# Minibinder variants against a NodB homology domain-containing protein

The target is a NodB homology domain-containing protein from Porphyromonadaceae.

Target sequence: METVMDTYKEKMAHLISLIVRIKRYSFEELEIMLEISQVQKILNMPEVKNRDWENESFENREVFITFLDTYIDIYQRALETLKKKSGMDI

Starting binder sequence: STPEEREQERMLRERRRLVREFQASGSRRERRRLYRQTTDIIDEMVRRPDLASMPLNVIFELLAAP

Structure prediction before any mutation:
Amino acid sequence: METVMDTYKEKMAHLISLIVRIKRYSFEELEIMLEISQVQKILNMPEVKNRDWENESFENREVFITFLDTYIDIYQRALETLKKKSGMDI
Amino acid sequence: STPEEREQERMLRERRRLVREFQASGSRRERRRLYRQTTDIIDEMVRRPDLASMPLNVIFELLAAP
Repeated sequence: METVMDTYKEKMAHLISLIVRIKRYSFEELEIMLEISQVQKILNMPEVKNRDWENESFENREVFITFLDTYIDIYQRALETLKKKSGMDI
Repeated sequence: STPEEREQERMLRERRRLVREFQASGSRRERRRLYRQTTDIIDEMVRRPDLASMPLNVIFELLAAP
């Protein structure tokens, strides 16, 4: 049985995997790195980072899951852009 | 603490040290090297088989770090 915490960790692990892949392509791509930095600034805010997500209300858990899915999409699109710019666009 | 937890903590300390060096570095070559090293540490941490057992605050640190 999958818990809400298992769901958060799975989506966060997905984000980390995307970040690693993006970072391997992207040291030279300042615009894309700035986009990632803005998302990372939001996630690093104390009210997000230190929040007790395990004990959050059901409604707020769904908001957070949706937020994570939004970031997964943003990072997937960023990765596609980097693949094109790195010459894998052949 | 378990050996796995100690190794995880060691990798986090090393990454934090490298991030500080990255922020202080003035040369483009050194910044590129440090950027790669910090990325390699995240990659190693997420490849370990017990990622699901990783504490949530560690996951947030990896997401939030440069």

None of these binders has been made or assayed, and all structures and binding effects are predictions.

## D40P

The D40P swap replaces Asp40 in the binder's second helix, which forms a salt bridge with target Arg24. Bearing this swap, the binder is predicted to bind less strongly than the starting design, which remains the current lead. The mutant cannot be placed reliably on the target. Proline removes the charge and lacks the backbone NH that a helix uses for hydrogen bonding, and either loss could be responsible.

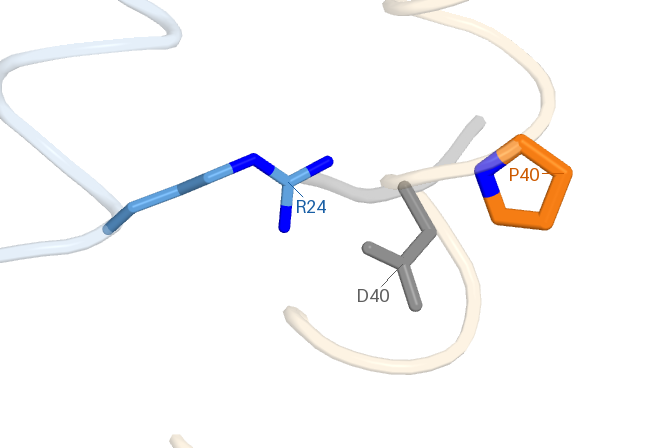
D40P overlaid on the earlier pose near target Arg24, with the old side chain gray, the new one orange and the target blue. Dashes in these pictures mark polar contacts in a single prediction; the text goes by what most predictions agree on, which may be fewer bonds.

## I59D and F60D

In the binder's third helix, Ile59 rests against target Lys9 and Met12, while Phe60 sits among target Met12, Val48, Lys49, Trp53 and Phe64. With aspartate at both positions, the mutant is modelled as a worse binder than the current lead and is dropped. No dependable binding mode emerges, probably because two carboxylates are costly to bury against a largely nonpolar surface.

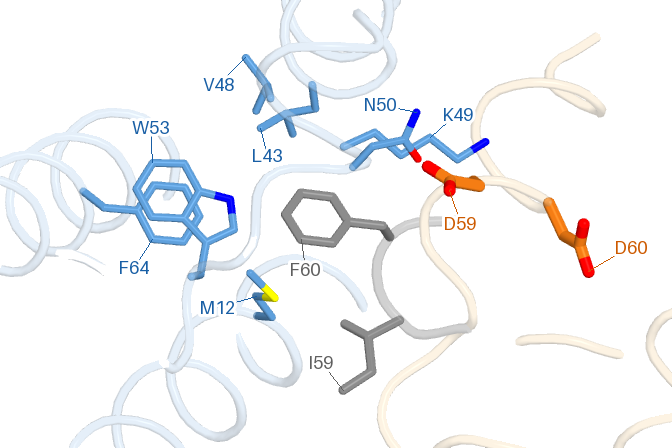
I59D and F60D overlaid on the earlier pose, with target residues including Met12, Val48, Trp53 and Phe64.

## I59Q

This swap changes only binder Ile59, the neighbor of target Lys9 and Met12, to glutamine. The prediction flags I59Q as probably tighter, and it becomes the current lead.

Gln59 keeps both contacts, reaches target Ile16 and hydrogen-bonds to the backbone of target Lys9 and Ala13. Its methylenes seem to preserve packing while its neutral amide finds polar partners. Elsewhere, binder Val46, Ala52 and Ser53 pick up contacts with target Ser17, Glu10 and Lys9, respectively, while binder Arg28 and Arg32 lose their salt bridges to target Glu28.

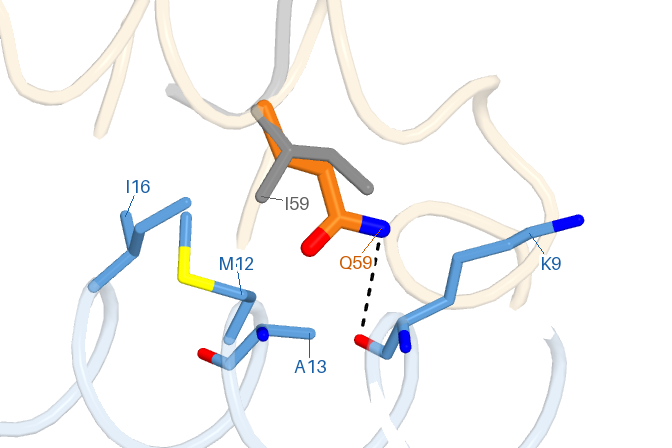
I59Q with target Lys9, Met12, Ala13 and Ile16.

## F60Q and L63N

Binder Phe60 occupies the nonpolar patch around target Trp53. Binder Leu63 lies against target Met12, Ile16 and Leu43 and makes a backbone hydrogen bond with target Gln40. Set against the current lead, the predicted affinity of the F60Q/L63N mutant comes out far behind. Its position on the target is uncertain. Polar amides probably cannot replace so much hydrophobic packing, although the two swaps cannot be judged separately.

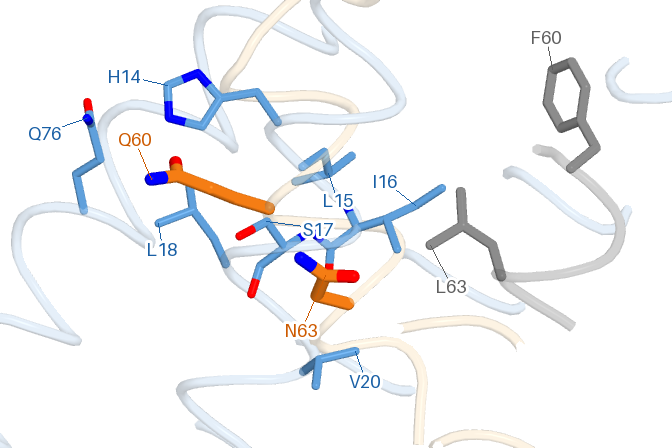
F60Q and L63N overlaid on the earlier pose, with target residues including Leu15, Ile16, Ser17 and Val20.

## L56G

Leu56, in the binder's third helix, contacts target Met5, Tyr8, Lys9, Met12 and Trp53. The computed verdict on replacing it with glycine is strongly detrimental, and leucine stays. The mutant yields no trustworthy complex. Removing the side chain likely leaves this patch uncovered, and glycine may also loosen the helix.

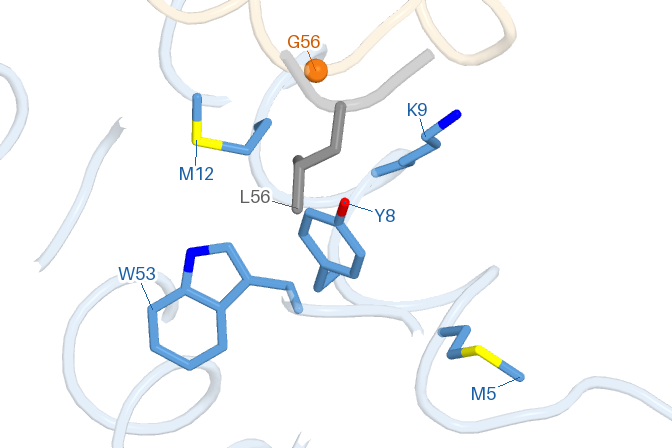
L56G with target Met5, Tyr8, Lys9, Met12 and Trp53.

## L62D and L63E

Two leucines in the binder's third helix become acidic. Both touch target Ile16, and Leu63 also meets target Met12, Leu43 and Gln40. Carrying L62D and L63E, the binder is expected to bind far less strongly than the current lead. No clear docking arrangement is found. As with asparagine at position 63, a plausible cause is polar chemistry facing nonpolar target residues, though neither swap is isolated here.

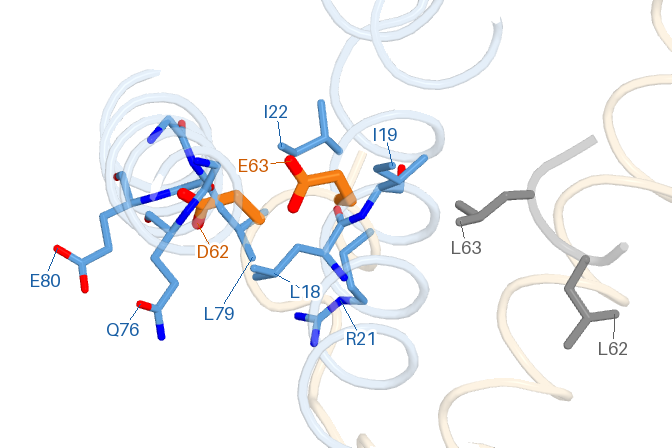
L62D and L63E overlaid on the earlier pose, with target residues including Leu18, Ile19, Arg21 and Ile22.

## I42L and N57Q

Ile42, in the binder's second helix, touches target Val20, whereas Asn57 in the third has no persistent target contact. The I42L/N57Q mutant is predicted to be a far better binder, so both swaps join I59Q in the current lead.

Leu42 spans target Ile16 and Val20, while Gln57 still lacks a steady partner. Binder Tyr35 gains a hydrogen bond to target Lys23, and binder Val46 and Leu63 gain packing against target Ile16 and Leu15, respectively. In exchange, binder Gln59 loses its hydrogen bond to target Lys9, and binder Leu62 eases away from target Ile16. Leucine may fit this surface better and generally favors helices more than isoleucine does, but glutamine could also stabilize its helix, so the credit belongs to the pair.

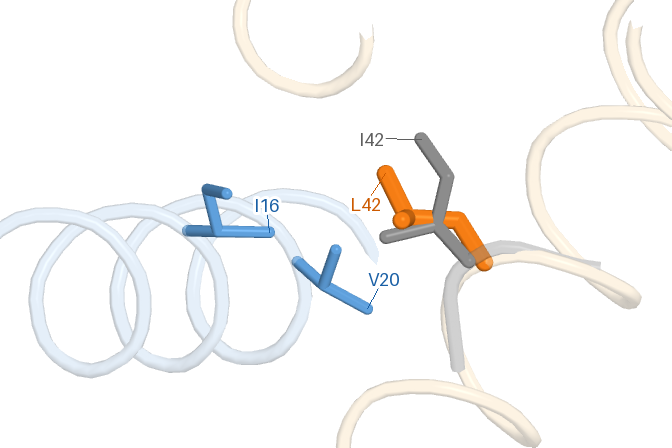
I42L with target Ile16 and Val20.

## A64Y and A65S

In the binder's C-terminal loop, Ala64 rests on target Asn44 and Ala65 only grazes target Gln40. The A64Y/A65S mutant is flagged in the prediction as probably much looser than the current lead. Its contacts cannot be assigned with confidence. Tyrosine may be too bulky for the space beside target Asn44, although the serine could contribute too.

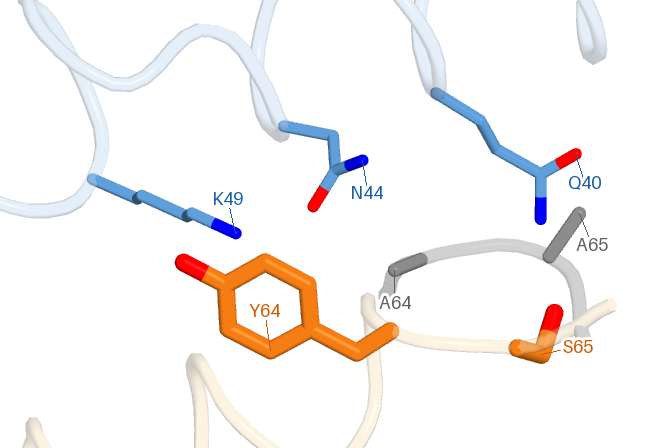
A64Y and A65S overlaid on the earlier pose, with target Gln40, Asn44 and Lys49.

## D43S and L62E

Asp43, in the binder's second helix, lies against target Val20 and Arg24 and forms a salt bridge with the latter. Binder Leu62 now just brushes target Ile16. The computed affinity of the D43S/L62E mutant falls far behind that of the current lead, and no reliable pose results. Serine cannot supply the ion pair, and glutamate brings charge near a nonpolar residue, so either may account for the decline.

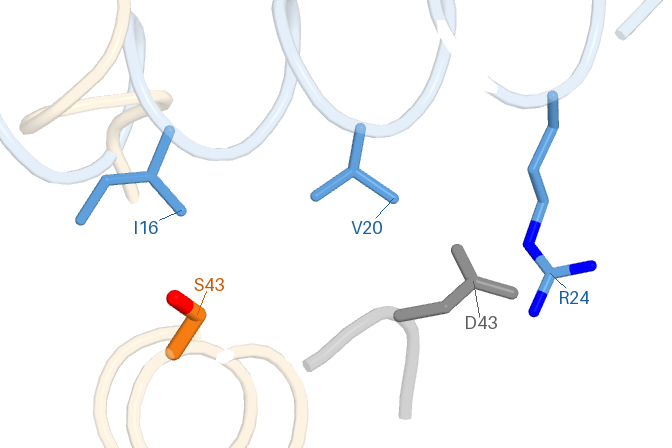
D43S overlaid on the earlier pose, with target Ile16, Val20 and Arg24.

## A52D

Ala52, in the loop between the binder's second and third helices, sits against target Glu10. For A52D, the predicted verdict is strongly detrimental. Asp52 only skims target Lys9 and Ala13. Binder Ser53 loses its backbone hydrogen bond to target Lys9, and binder Phe60 loses contact with target Trp53. Repulsion between the new carboxylate and target Glu10 plausibly displaces the loop.

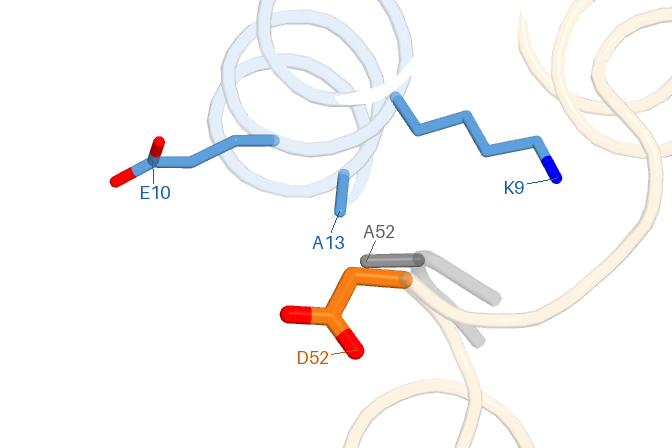
A52D with target Lys9, Glu10 and Ala13.

## M54G

Met54, in the same binder loop, makes only marginal contact with target Lys9. With glycine in its place, the binder is predicted to bind much less strongly than the current lead. Gly54 forms a backbone hydrogen bond with target Lys9, but binder Ser53 loses its own, and binder Tyr35 loses its hydrogen bond to target Lys23. These exchanges do not readily explain so large an effect. Methionine may help hold the loop in shape.

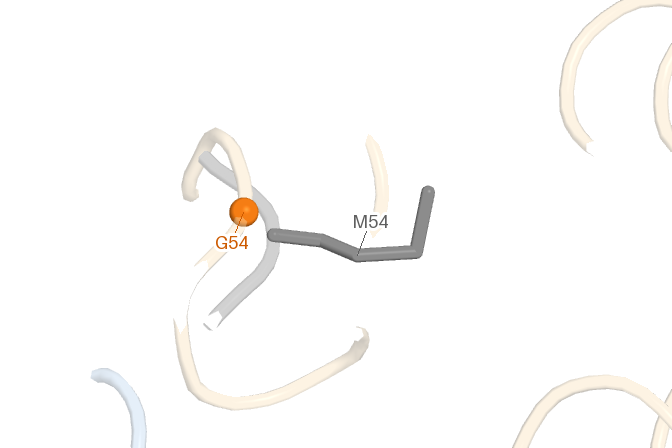
M54G, with no target residue close enough to be drawn.

## Y35W and D43E

On the binder's second helix, Tyr35 hydrogen-bonds to target Lys23, while Asp43 contacts target Val20 and pairs with target Arg24. The Y35W/D43E mutant is modelled as a far worse binder than the current lead.

Trp35 hydrogen-bonds to the backbone of target Lys23 and lies against target Lys23, Phe27 and Met33, and Glu43 retains the salt bridge. Farther away, binder Ser53 and Leu56 lose their contacts with target Lys9, binder Ala64 leaves target Asn44, and binder Arg15 approaches the like-charged target Lys23. The larger side chains may fit locally at the expense of the rest of the interface.

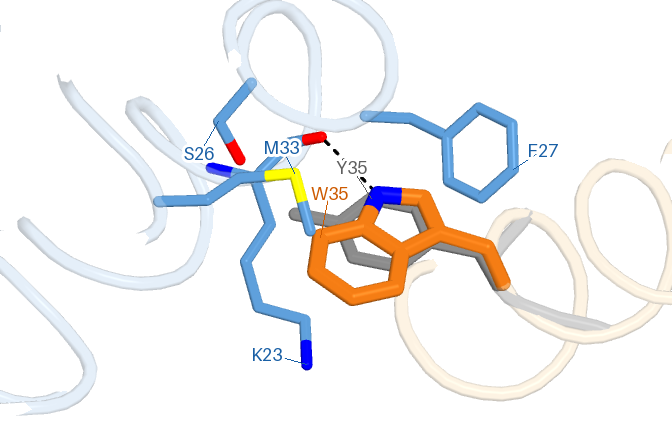
Y35W with the old binder overlaid on the new pose, showing target Lys23, Ser26, Phe27 and Met33.

## L42I and L56W

Binder Leu42, which spans target Ile16 and Val20, returns to isoleucine. Binder Leu56, which touches target Met5, Tyr8, Lys9 and Trp53, becomes tryptophan. The prediction marks this mutant as probably looser than the current lead.

Ile42 reaches only target Val20, and binder Val46 also loses target Ile16. Trp56 stays on its patch, trading target Tyr8 for Met12. Thinner packing over target Ile16 would fit the earlier I42L/N57Q result, but the tryptophan's share is unknown.

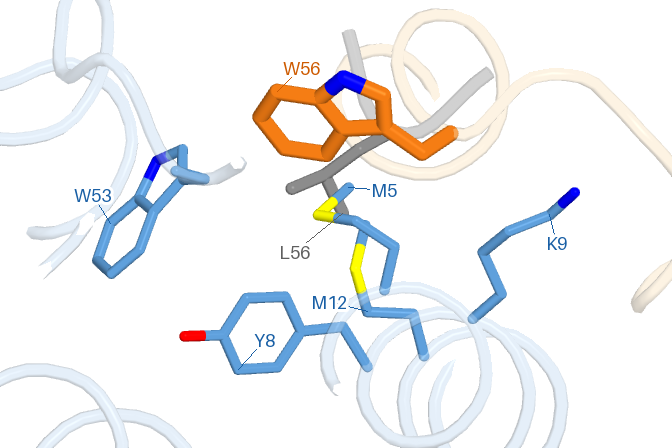
L56W with target Met5, Tyr8, Lys9, Met12 and Trp53.

## L62H

This swap puts histidine in place of binder Leu62, which has only a glancing contact with target Ile16. Compared with the current lead, the mutant's expected affinity comes out far behind. No convincing complex is obtained, and so light a contact does not explain the loss. Leucine may support the binder's own fold, which would also be consistent with the two mutants carrying acidic residues here.

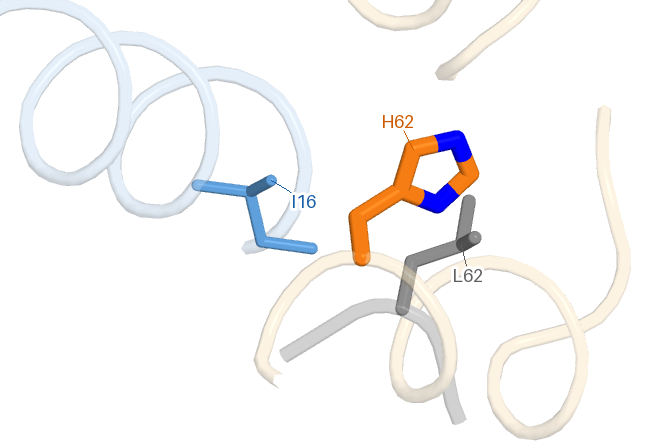
L62H with target Ile16.

## L42Y and D43R

Binder Leu42 covers target Ile16 and Val20, and its neighbor Asp43 forms a salt bridge with target Arg24. The modelled verdict on L42Y with D43R is strongly detrimental. The mutant has no well-defined placement. Arginine would face a like charge, and tyrosine may crowd the nonpolar contact.

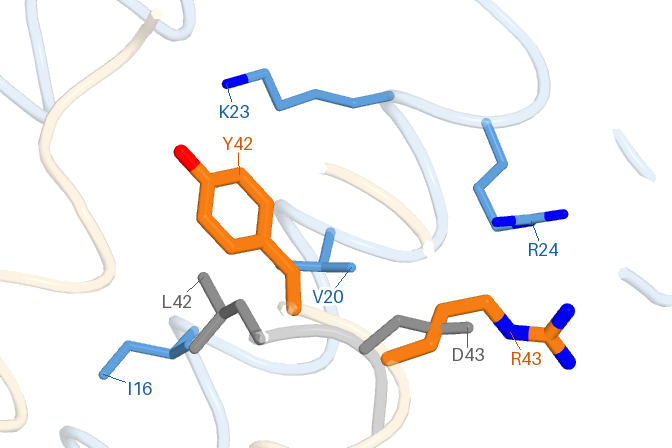
L42Y and D43R with target Ile16, Val20, Lys23 and Arg24.

## L56E

Binder Leu56 sits among target Met5, Tyr8, Lys9 and Trp53. Bearing L56E, the binder is predicted to hold the target far less strongly than the current lead does. The pose shifts, leaving Glu56 in faint contact with target Lys49 and Asn50, while binder Leu42 and Asp43 lose target Ile16 and Val20, respectively. Together with L56G, this suggests that the patch needs a substantial nonpolar side chain.

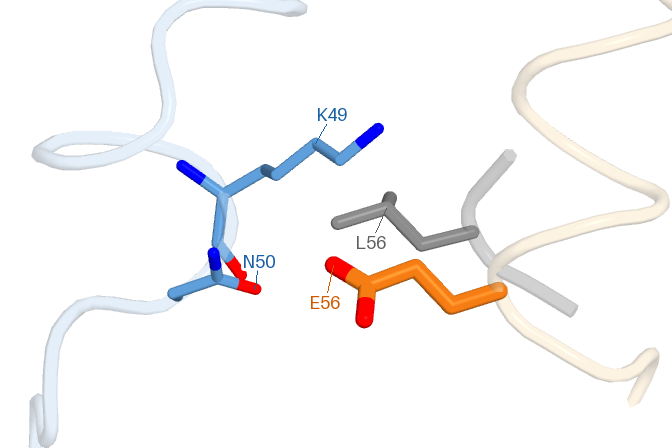
L56E with the old binder overlaid on the new pose, showing target Lys49 and Asn50.

## L42Y

Here binder Leu42, which lies across target Ile16 and Val20, becomes tyrosine with no accompanying swap. The mutant is computed to be a much poorer binder than the current lead. Tyr42 keeps only target Val20, and binder Leu63 and Ala64 lose target Leu15 and Asn44, respectively. The rigid ring probably fits less well than leucine. This swap is damaging enough alone that the L42Y/D43R result says little about arginine.

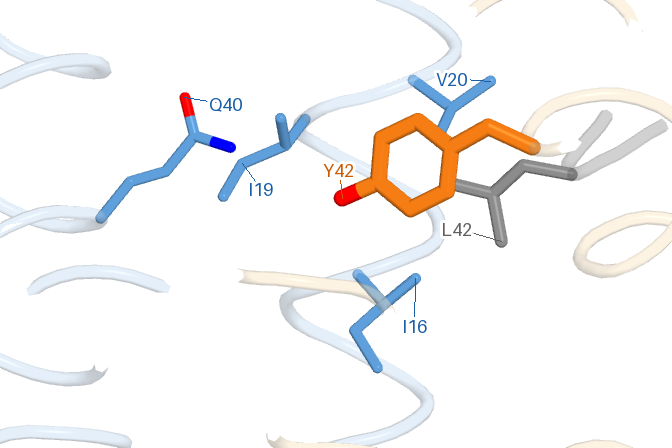
L42Y with target Ile16, Ile19, Val20 and Gln40.

## The resulting design and the target's preferences

The best design of the series carries I42L, N57Q and I59Q. It has a confidently modelled interface and is predicted to bind far better than the starting design.

Final binder sequence: STPEEREQERMLRERRRLVREFQASGSRRERRRLYRQTTDILDEMVRRPDLASMPLQVQFELLAAP

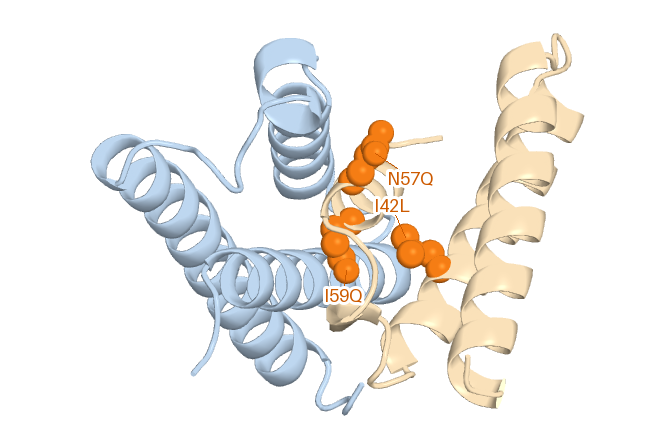
The whole final complex, with the target pale blue, the binder pale orange and the side chains that differ from the start as orange spheres.

The predictions favor a hydrophobic face on the binder's third helix. Leu56 covers target Met5, Tyr8 and Trp53. Phe60 fills the patch formed by target Met12, Leu43, Val48, Trp53 and Phe64, and Leu63 lies against target Leu15 and Ile16. Between them, position 59 does better with glutamine than with isoleucine, the only improvement traced to a single swap.

On the binder's second helix, the favored arrangement has leucine at 42, introduced alongside Gln57, covering target Ile16 and Val20 with Val46 beside it. Binder Asp40 and Asp43 pair with target Arg24, and binder Tyr35 hydrogen-bonds to target Lys23. The predictions also favor keeping the binder's small Ala52 and Ala64, as well as Met54 and Leu62, which seem to matter despite scant target contact.

The swaps to avoid, on these predictions, are proline at 40, tyrosine at 42, aspartate at 52, glycine at 54 or 56, glutamate at 56 and histidine at 62. Paired swaps also argue against polar residues at 60 and 63, and against enlarging 35 and 43 together, even though that adds local contacts.